Side-chain changes in a nanobody against Mis18-alpha

The starting design was a nanobody that sat against the Mis18 domain of Mis18-alpha from Otolemur garnettii, holding on with its long third binding loop, CDR3. All structures and binding outcomes here are predictions, with no experimental measurements behind them.

Target sequence: PLVFLCSGCRRPLGDSLSWVTNQEDTNCILLRSVSCNVSVDKEQKLSKREKENGCILETLYCAGCSLNLGYVYRCTPRDLDSKRDLFCLSVEAIESYIL

Starting nanobody: EVQLVESGGGVVQPGGSLRLSCAASGFTFSNNRMYWYRQAAGIERELIASISNEGDTSYVKSVKGRFTISRDNSENTMYLQMNSLRAEDTGLYYCAKREYINYGGISLLSMNSIYWGQGTLVTVSS

Computed backbone of the complex, before any changes:
Amino acid sequence: PLVFLCSGCRRPLGDSLSWVTNQEDTNCILLRSVSCNVSVDKEQKLSKREKENGCILETLYCAGCSLNLGYVYRCTPRDLDSKRDLFCLSVEAIESYIL
Amino acid sequence: EVQLVESGGGVVQPGGSLRLSCAASGFTFSNNRMYWYRQAAGIERELIASISNEGDTSYVKSVKGRFTISRDNSENTMYLQMNSLRAEDTGLYYCAKREYINYGGISLLSMNSIYWGQGTLVTVSS
């Protein structure tokens, strides 16, 4: 299994046991759960992507170094319900460690 | 196998300049992002600069504007031009190569596999 680490401070953010898929067009991974080192900014934002029209997002930050990690899907239209409450971590914000 | 050999370190006065080189072999240099790290006595190695295979550079705040990373892919060599050197720049300077882990159709930077050179000593003293 892989552990995903913050590229800014190397705190563990999650692992591959929570892996759902990747999103190529946003260059991110989707996880079902993340560690306590991932903080959620409660300011909600609408997704700007045409494919995600109607999605409401909350921004993710590293609790240790405040690096922007991506976002979590909070509200989704019916055809995107599979994404609700999934954590989207940017590949650029993470590094990995094999156990 | 992978070999990284640093050179160019030495003793220099504050405000002076040095140019470090990293000669690489054992892998396709032109396909790899390359890194410079440094280690002062009593602290952990810290990343200070990196350069992508296409020439995109990144620097930490403490060296930005004073250090310039570059590469010559035809010579399999990476350089670090260090200007306006300060006493706090004293330390061992290492070049590094890092690996990626492919998982789920995506490539992630690995923390497991970092290749290091032997280091070259830079001493900034009056």
């Amino acid at each position: 299994p892989l552990v995903f680490l913050c590229s800014g401070c190397r705190r563990p953010l999650g692992d591959s046991l929570s892996w759902v898929t990747n999103q190529e067009d946003t260059n991110c991974i989707l996880l079902r759960s993340v560690s306590c080192n991932v903080s959620v900014d409660k300011e909600q934002k609408l997704s700007k992507r045409e494919k995600e029209n109607g999605c409401i997002l909350e921004t993710l930050y590293c609790a240790g170094c405040s690096l922007n990690l991506g976002y979590v899907y909070r509200c989704t239209p019916r055809d995107l319900d599979s994404k609700r409450d999934l954590f989207c971590l940017s590949v650029e914000a993470i590094e990995s460690y094999i156990l | 196998e992978v070999q990284l050999v640093e050179s160019g370190g030495g003793v220099v006065q504050p405000g002076g300049s040095l140019r470090l080189s990293c000669a690489a072999s054992g892998f396709t240099f032109s396909n790899n992002r390359m890194y410079w790290y440094r280690q002062a006595a009593g602290i952990e190695r810290e990343l200070i600069a990196s350069i992508s295979n296409e020439g995109d550079t990144s620097y930490v705040k403490s060296v930005k504007g004073r250090f310039t990373i570059s590469r010559d892919n035809s010579e399999n060599t990476m350089y670090l031009q260090m200007n306006s050197l300060r006493a706090e720049d004293t330390g061992l300077y290492y070049c590094a190569k890092r690996e990626y882990i492919n998982y789920g159709g995506i490539s992630l930077l690995s923390m497991n596999s970092i290749y290091w050179g032997q280091g070259t000593l830079v001493t900034v003293s009056s």

With each chain numbered sequentially, binder Leu109 and Met111 formed backbone hydrogen bonds with Ser96 in a target strand. Binder Arg98 made a salt bridge to the neighbouring Glu95, while Ile101, Tyr103, Ile106 and Leu108 covered a largely hydrophobic target surface that included Leu2, Trp19 and Val91.

The first variant changed Gly104 to Asn and Asn112 to Gly in CDR3, and the predicted effect was slightly negative. Asn104 leaned on target Trp19 but lacked glycine's backbone hydrogen bond to Asn22. Gly112 gave up the hold on target Tyr97 and Ile98. Either loss could have mattered.

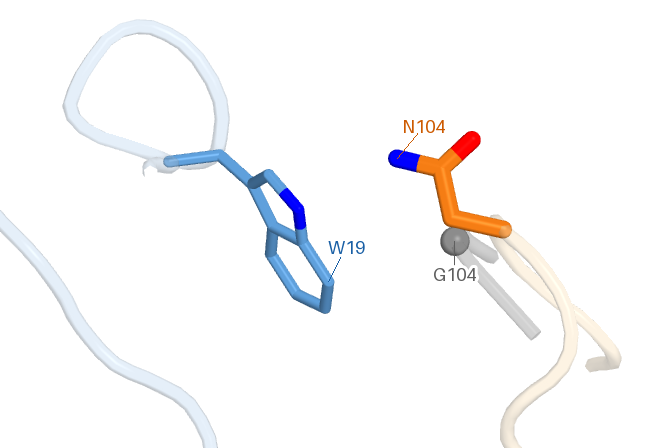
Gly104 to Asn beside target Trp19, with the old side chain in gray, the new one in orange and the target in blue. These views use one predicted model apiece and draw its polar contacts as dashes; only those that persist from model to model count as bonds in the text.

Changing Arg98 to His, Gly104 to Met and Met111 to Lys, again in the starting CDR3, decreased predicted affinity. His98 lost the salt bridge to target Glu95, and Lys111 put a positive charge near target Arg10. Met104 kept its backbone bond, so the altered charges seem the likelier cause.

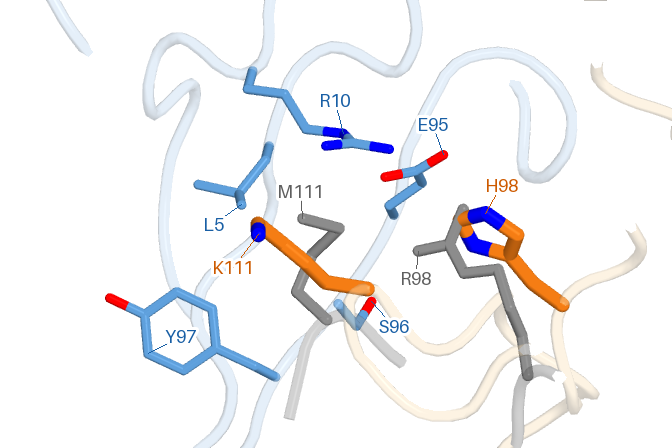
Met111 to Lys and Arg98 to His, with target Arg10, Glu95 and Tyr97.

Next came Ser58 to Tyr in CDR2, with Ser110 to Asn and Met111 to Ala in CDR3. This variant was predicted to bind more tightly and became the best design so far. The contacts do not explain why. Tyr58 had no consistent partner, Asn110 only grazed target Ser96, and Ala111 kept its backbone bond but no longer rested on target Leu5 and Arg10.

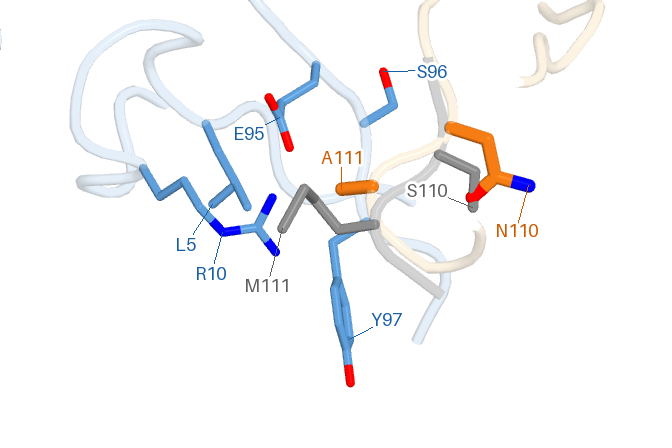
Met111 to Ala and Ser110 to Asn, with target Leu5, Arg10 and Ser96.

On that background, Ser107 to Arg and Leu109 to Ile brought a predicted gain, and both were kept. Little changed locally: position 107 still brushed target Val91, and Ile109 lay against target Glu95 and bonded to Ser96 as leucine had. Elsewhere, binder Arg33 in CDR1 gained a salt bridge to target Glu92, perhaps outweighing contacts lost by binder Ile101 and Asn112.

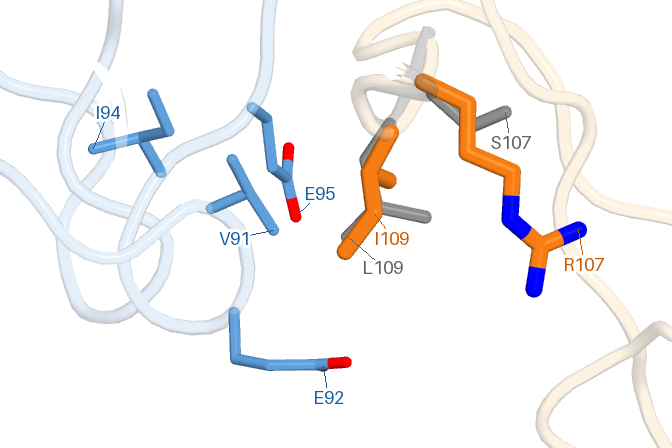
Leu109 to Ile and Ser107 to Arg, with target Val91, Glu92 and Glu95.

With Tyr103 to Gln and Ala111 to Tyr, predicted affinity increased, and the pair was carried forward. Gln103 stayed on target Trp19 and added a backbone hydrogen bond to Asn22. The broad ring of Tyr111 lay across target Leu5, Arg10, Glu95 and Tyr97, while binder Tyr35 in CDR1 gained a hydrogen bond to Glu95. Fuller packing and the new bonds may both have helped.

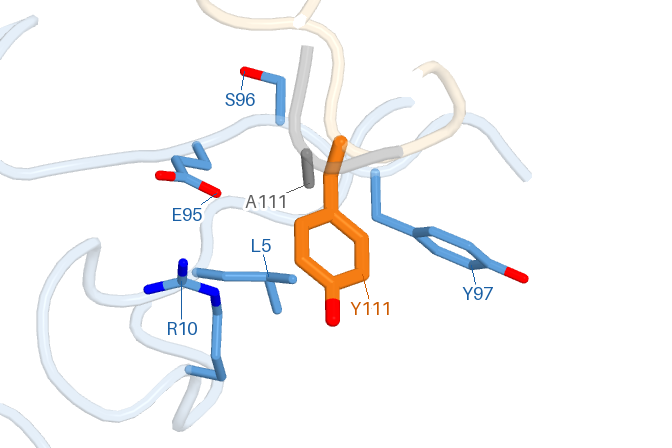
Ala111 to Tyr among target Leu5, Arg10, Glu95 and Tyr97.

Changing Asn53 to Tyr and Tyr58 to Ile in CDR2, plus Gly105 to Arg in CDR3, gave a slight predicted gain and a new best design so far. Tyr58, which by then reached target Gly8, gave way to an isoleucine resting on Ser7 and Leu67. Arg105 lay against target Glu24 and made a backbone hydrogen bond to it, while Tyr53 hardly met the target. The new contacts with target loops plausibly contributed.

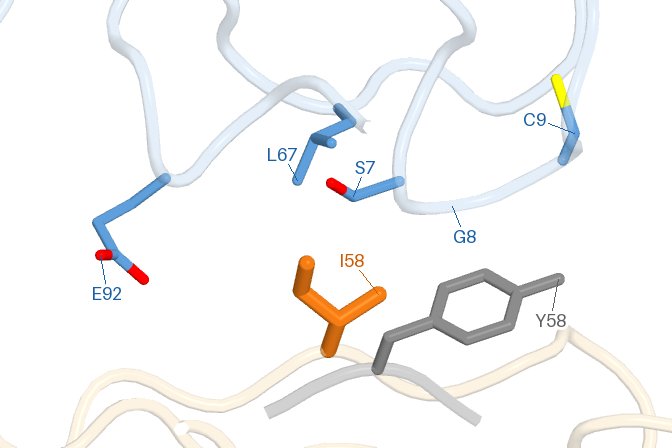
Tyr58 to Ile near target Ser7, Gly8 and Leu67.

Ile58 to Tyr, Glu99 to Gln and Tyr111 to Ala left predicted affinity about the same and were not adopted. Tyr58 settled on target Gly8, Cys9 and Cys65, and position 99 in CDR3 still had no regular partner. Ala111 covered less surface but retained the bond to target Ser96. Either the ring at 111 was dispensable or other contacts compensated.

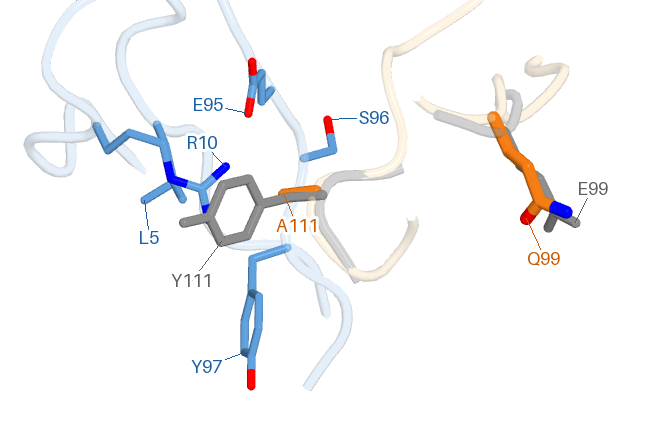
Tyr111 to Ala and Glu99 to Gln, with target Leu5, Arg10 and Ser96.

A variant combining Arg33 to Tyr, Arg98 to Asn and Asn112 to His was predicted to bind far more weakly. It could not be placed reliably on the target, so its contacts are unknown. The arginines had paired with target Glu92 and Glu95, and Asn112 had regained its hold on Tyr97 and Ile98. Removing both salt bridges is a reasonable suspect.

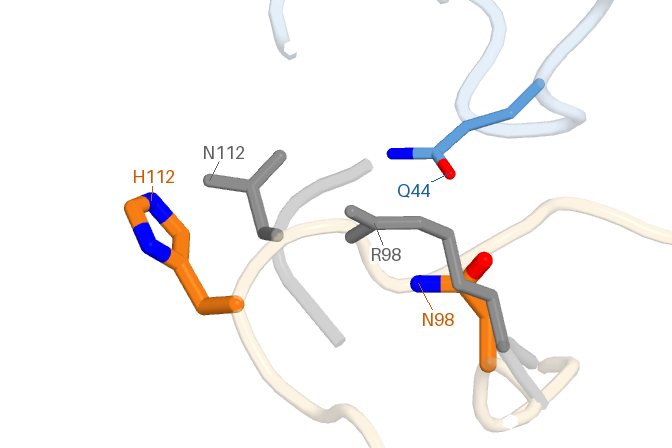
Asn112 to His and Arg98 to Asn near target Gln44, with the earlier binder overlaid on the new pose.

Returning Gln103 to Tyr, Arg107 to Ser and Tyr111 to Ala produced a large predicted loss. Tyr103 kept the contacts with target Trp19 and Asn22, and Ser107 remained peripheral. Ala111 no longer reached target Leu5, and binder Tyr35 let go of target Glu95. Alanine at 111 had been tolerated before, which suggests a role for 103, 107 or the combination, though the contacts hardly explain so large a drop.

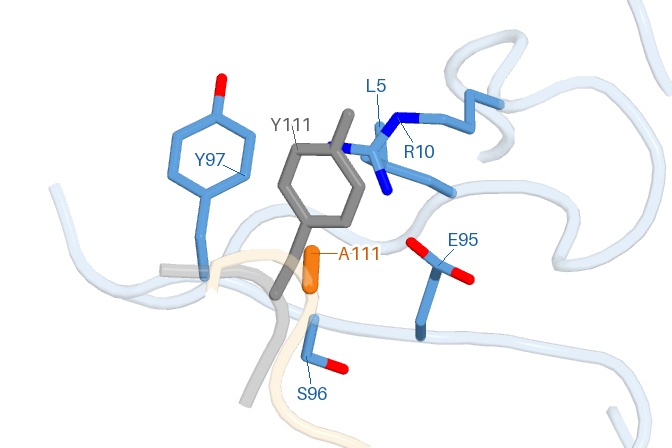
Tyr111 to Ala beside target Leu5, Arg10, Glu95 and Tyr97.

For Arg98 to Tyr, Arg105 to Gly and Asn112 to Ser, the predicted effect was negative. Tyr98 replaced a like-charge encounter with target Arg10 with a hydrogen bond, but forfeited the Glu95 salt bridge. Gly105 and Ser112 made only glancing contact with target Glu24 and Ile98, respectively. Relief from repulsion apparently did not cover these losses.

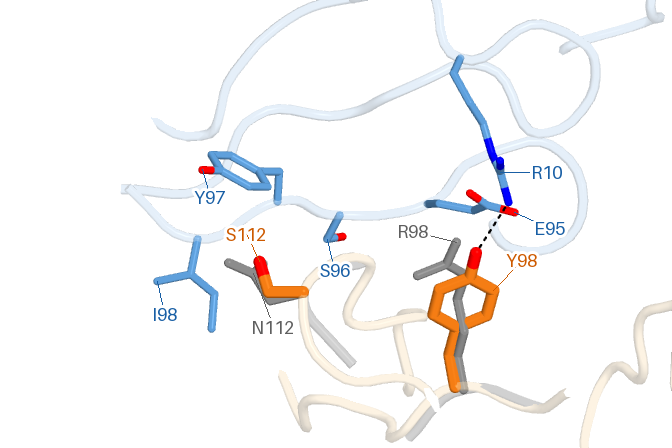
Asn112 to Ser and Arg98 to Tyr, with target Arg10, Glu95 and Ile98.

Ile106 to Leu and Asn110 to Thr sharply decreased predicted affinity and left no trustworthy binding geometry. Ile106 had nestled against target Asn22 and Glu24, whereas Asn110 had scarcely touched the surface. Leucine branches farther from the backbone than isoleucine, and threonine adds a branch next to it, so the loop's shape may have suffered.

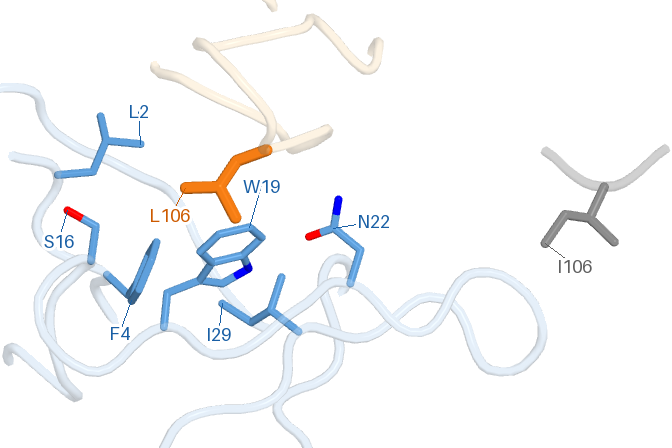
Ile106 to Leu near target Trp19, Asn22 and Ile29, with the earlier binder overlaid on the new pose.

Pairing Ile58 to Trp with Arg107 to Ile led to a large predicted loss, and the nanobody's placement was uncertain. Tryptophan may have been too bulky beside target Ser7 and Leu67, although tyrosine had fitted. Alternatively, a hydrophobic residue may have suited position 107 poorly, with so little target contact to bury it.

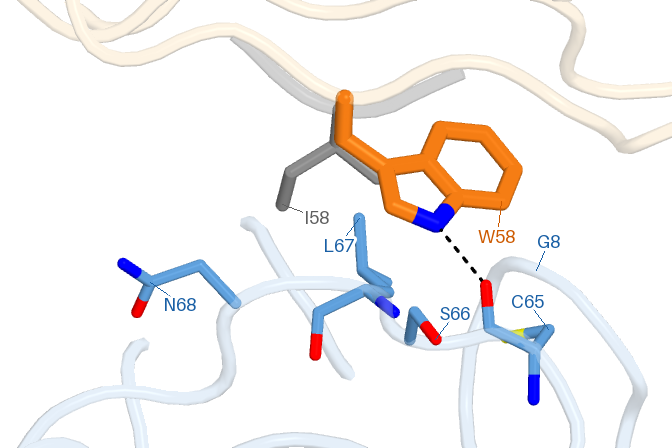
Ile58 to Trp near target Gly8, Cys65 and Leu67, with the earlier binder overlaid on the new pose.

With Tyr35 to Lys, Ile101 to Trp and Asn110 to Met, the nanobody was predicted to bind much more weakly. The changes removed the tyrosine that bonded to target Glu95 and put a large ring where isoleucine had met target Ile98. No dependable model of the complex emerged to show which mattered.

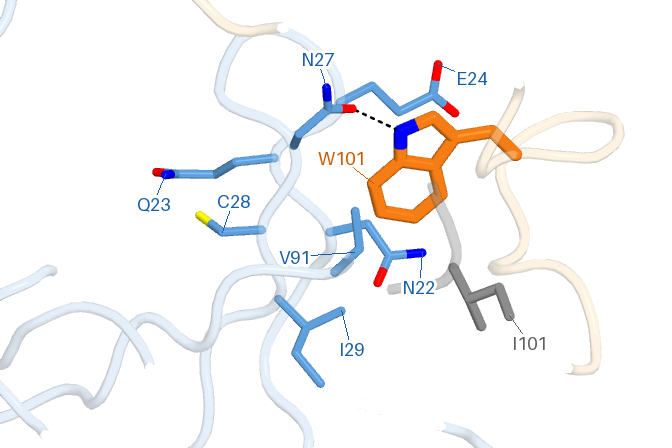
Ile101 to Trp near target Asn22, Ile29 and Val91, with the earlier binder overlaid on the new pose.

Changing Arg33 to Asn and Tyr35 to Ser in CDR1 had a strongly negative predicted effect. The shorter side chains lost the salt bridge to target Glu92 and the hydrogen bond to Glu95, and binder Asp56 ended up near the similarly charged Glu92. This suggests that CDR1 gave important support at the acidic patch.

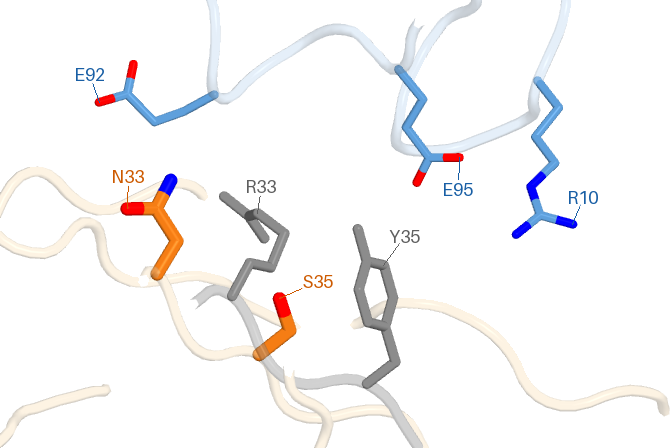
Arg33 to Asn and Tyr35 to Ser, with target Arg10, Glu92 and Glu95.

The best design overall was the sixth variant, predicted to bind far more tightly than the start. It carried the new residues Tyr53, Ile58, Gln103, Arg105, Arg107, Ile109, Asn110 and Tyr111.

Final nanobody: EVQLVESGGGVVQPGGSLRLSCAASGFTFSNNRMYWYRQAAGIERELIASISYEGDTIYVKSVKGRFTISRDNSENTMYLQMNSLRAEDTGLYYCAKREYINQGRIRLINYNSIYWGQGTLVTVSS

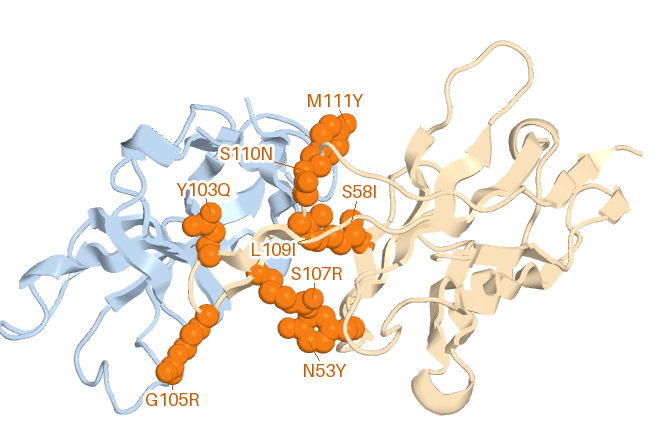
The final complex, with the target in pale blue, the binder in pale orange and side chains that differ from the start as orange spheres.

Against this target, the predictions favor a CDR3 whose backbone pairs with target Ser96 through positions 109 and 111, together with binder Arg33, Tyr35 and Arg98 supplying positive charge and hydrogen bonds to target Glu92 and Glu95. Around that core, they favor aliphatic side chains at binder 101, 106, 108 and 109, polar Gln103 and Asn112, and arginines at 105 and 107, although the role of 107 is unexplained. Position 58 accommodated isoleucine or tyrosine, and 111 took tyrosine or, in some combinations, alanine.

The predictions argue against removing the partners of those two target glutamates, placing lysine at 111 beside target Arg10, putting tryptophan at 58 or 101, or assuming that a conservative swap in CDR3 is harmless. Every variant combined changes, so each single-position preference remains an inference.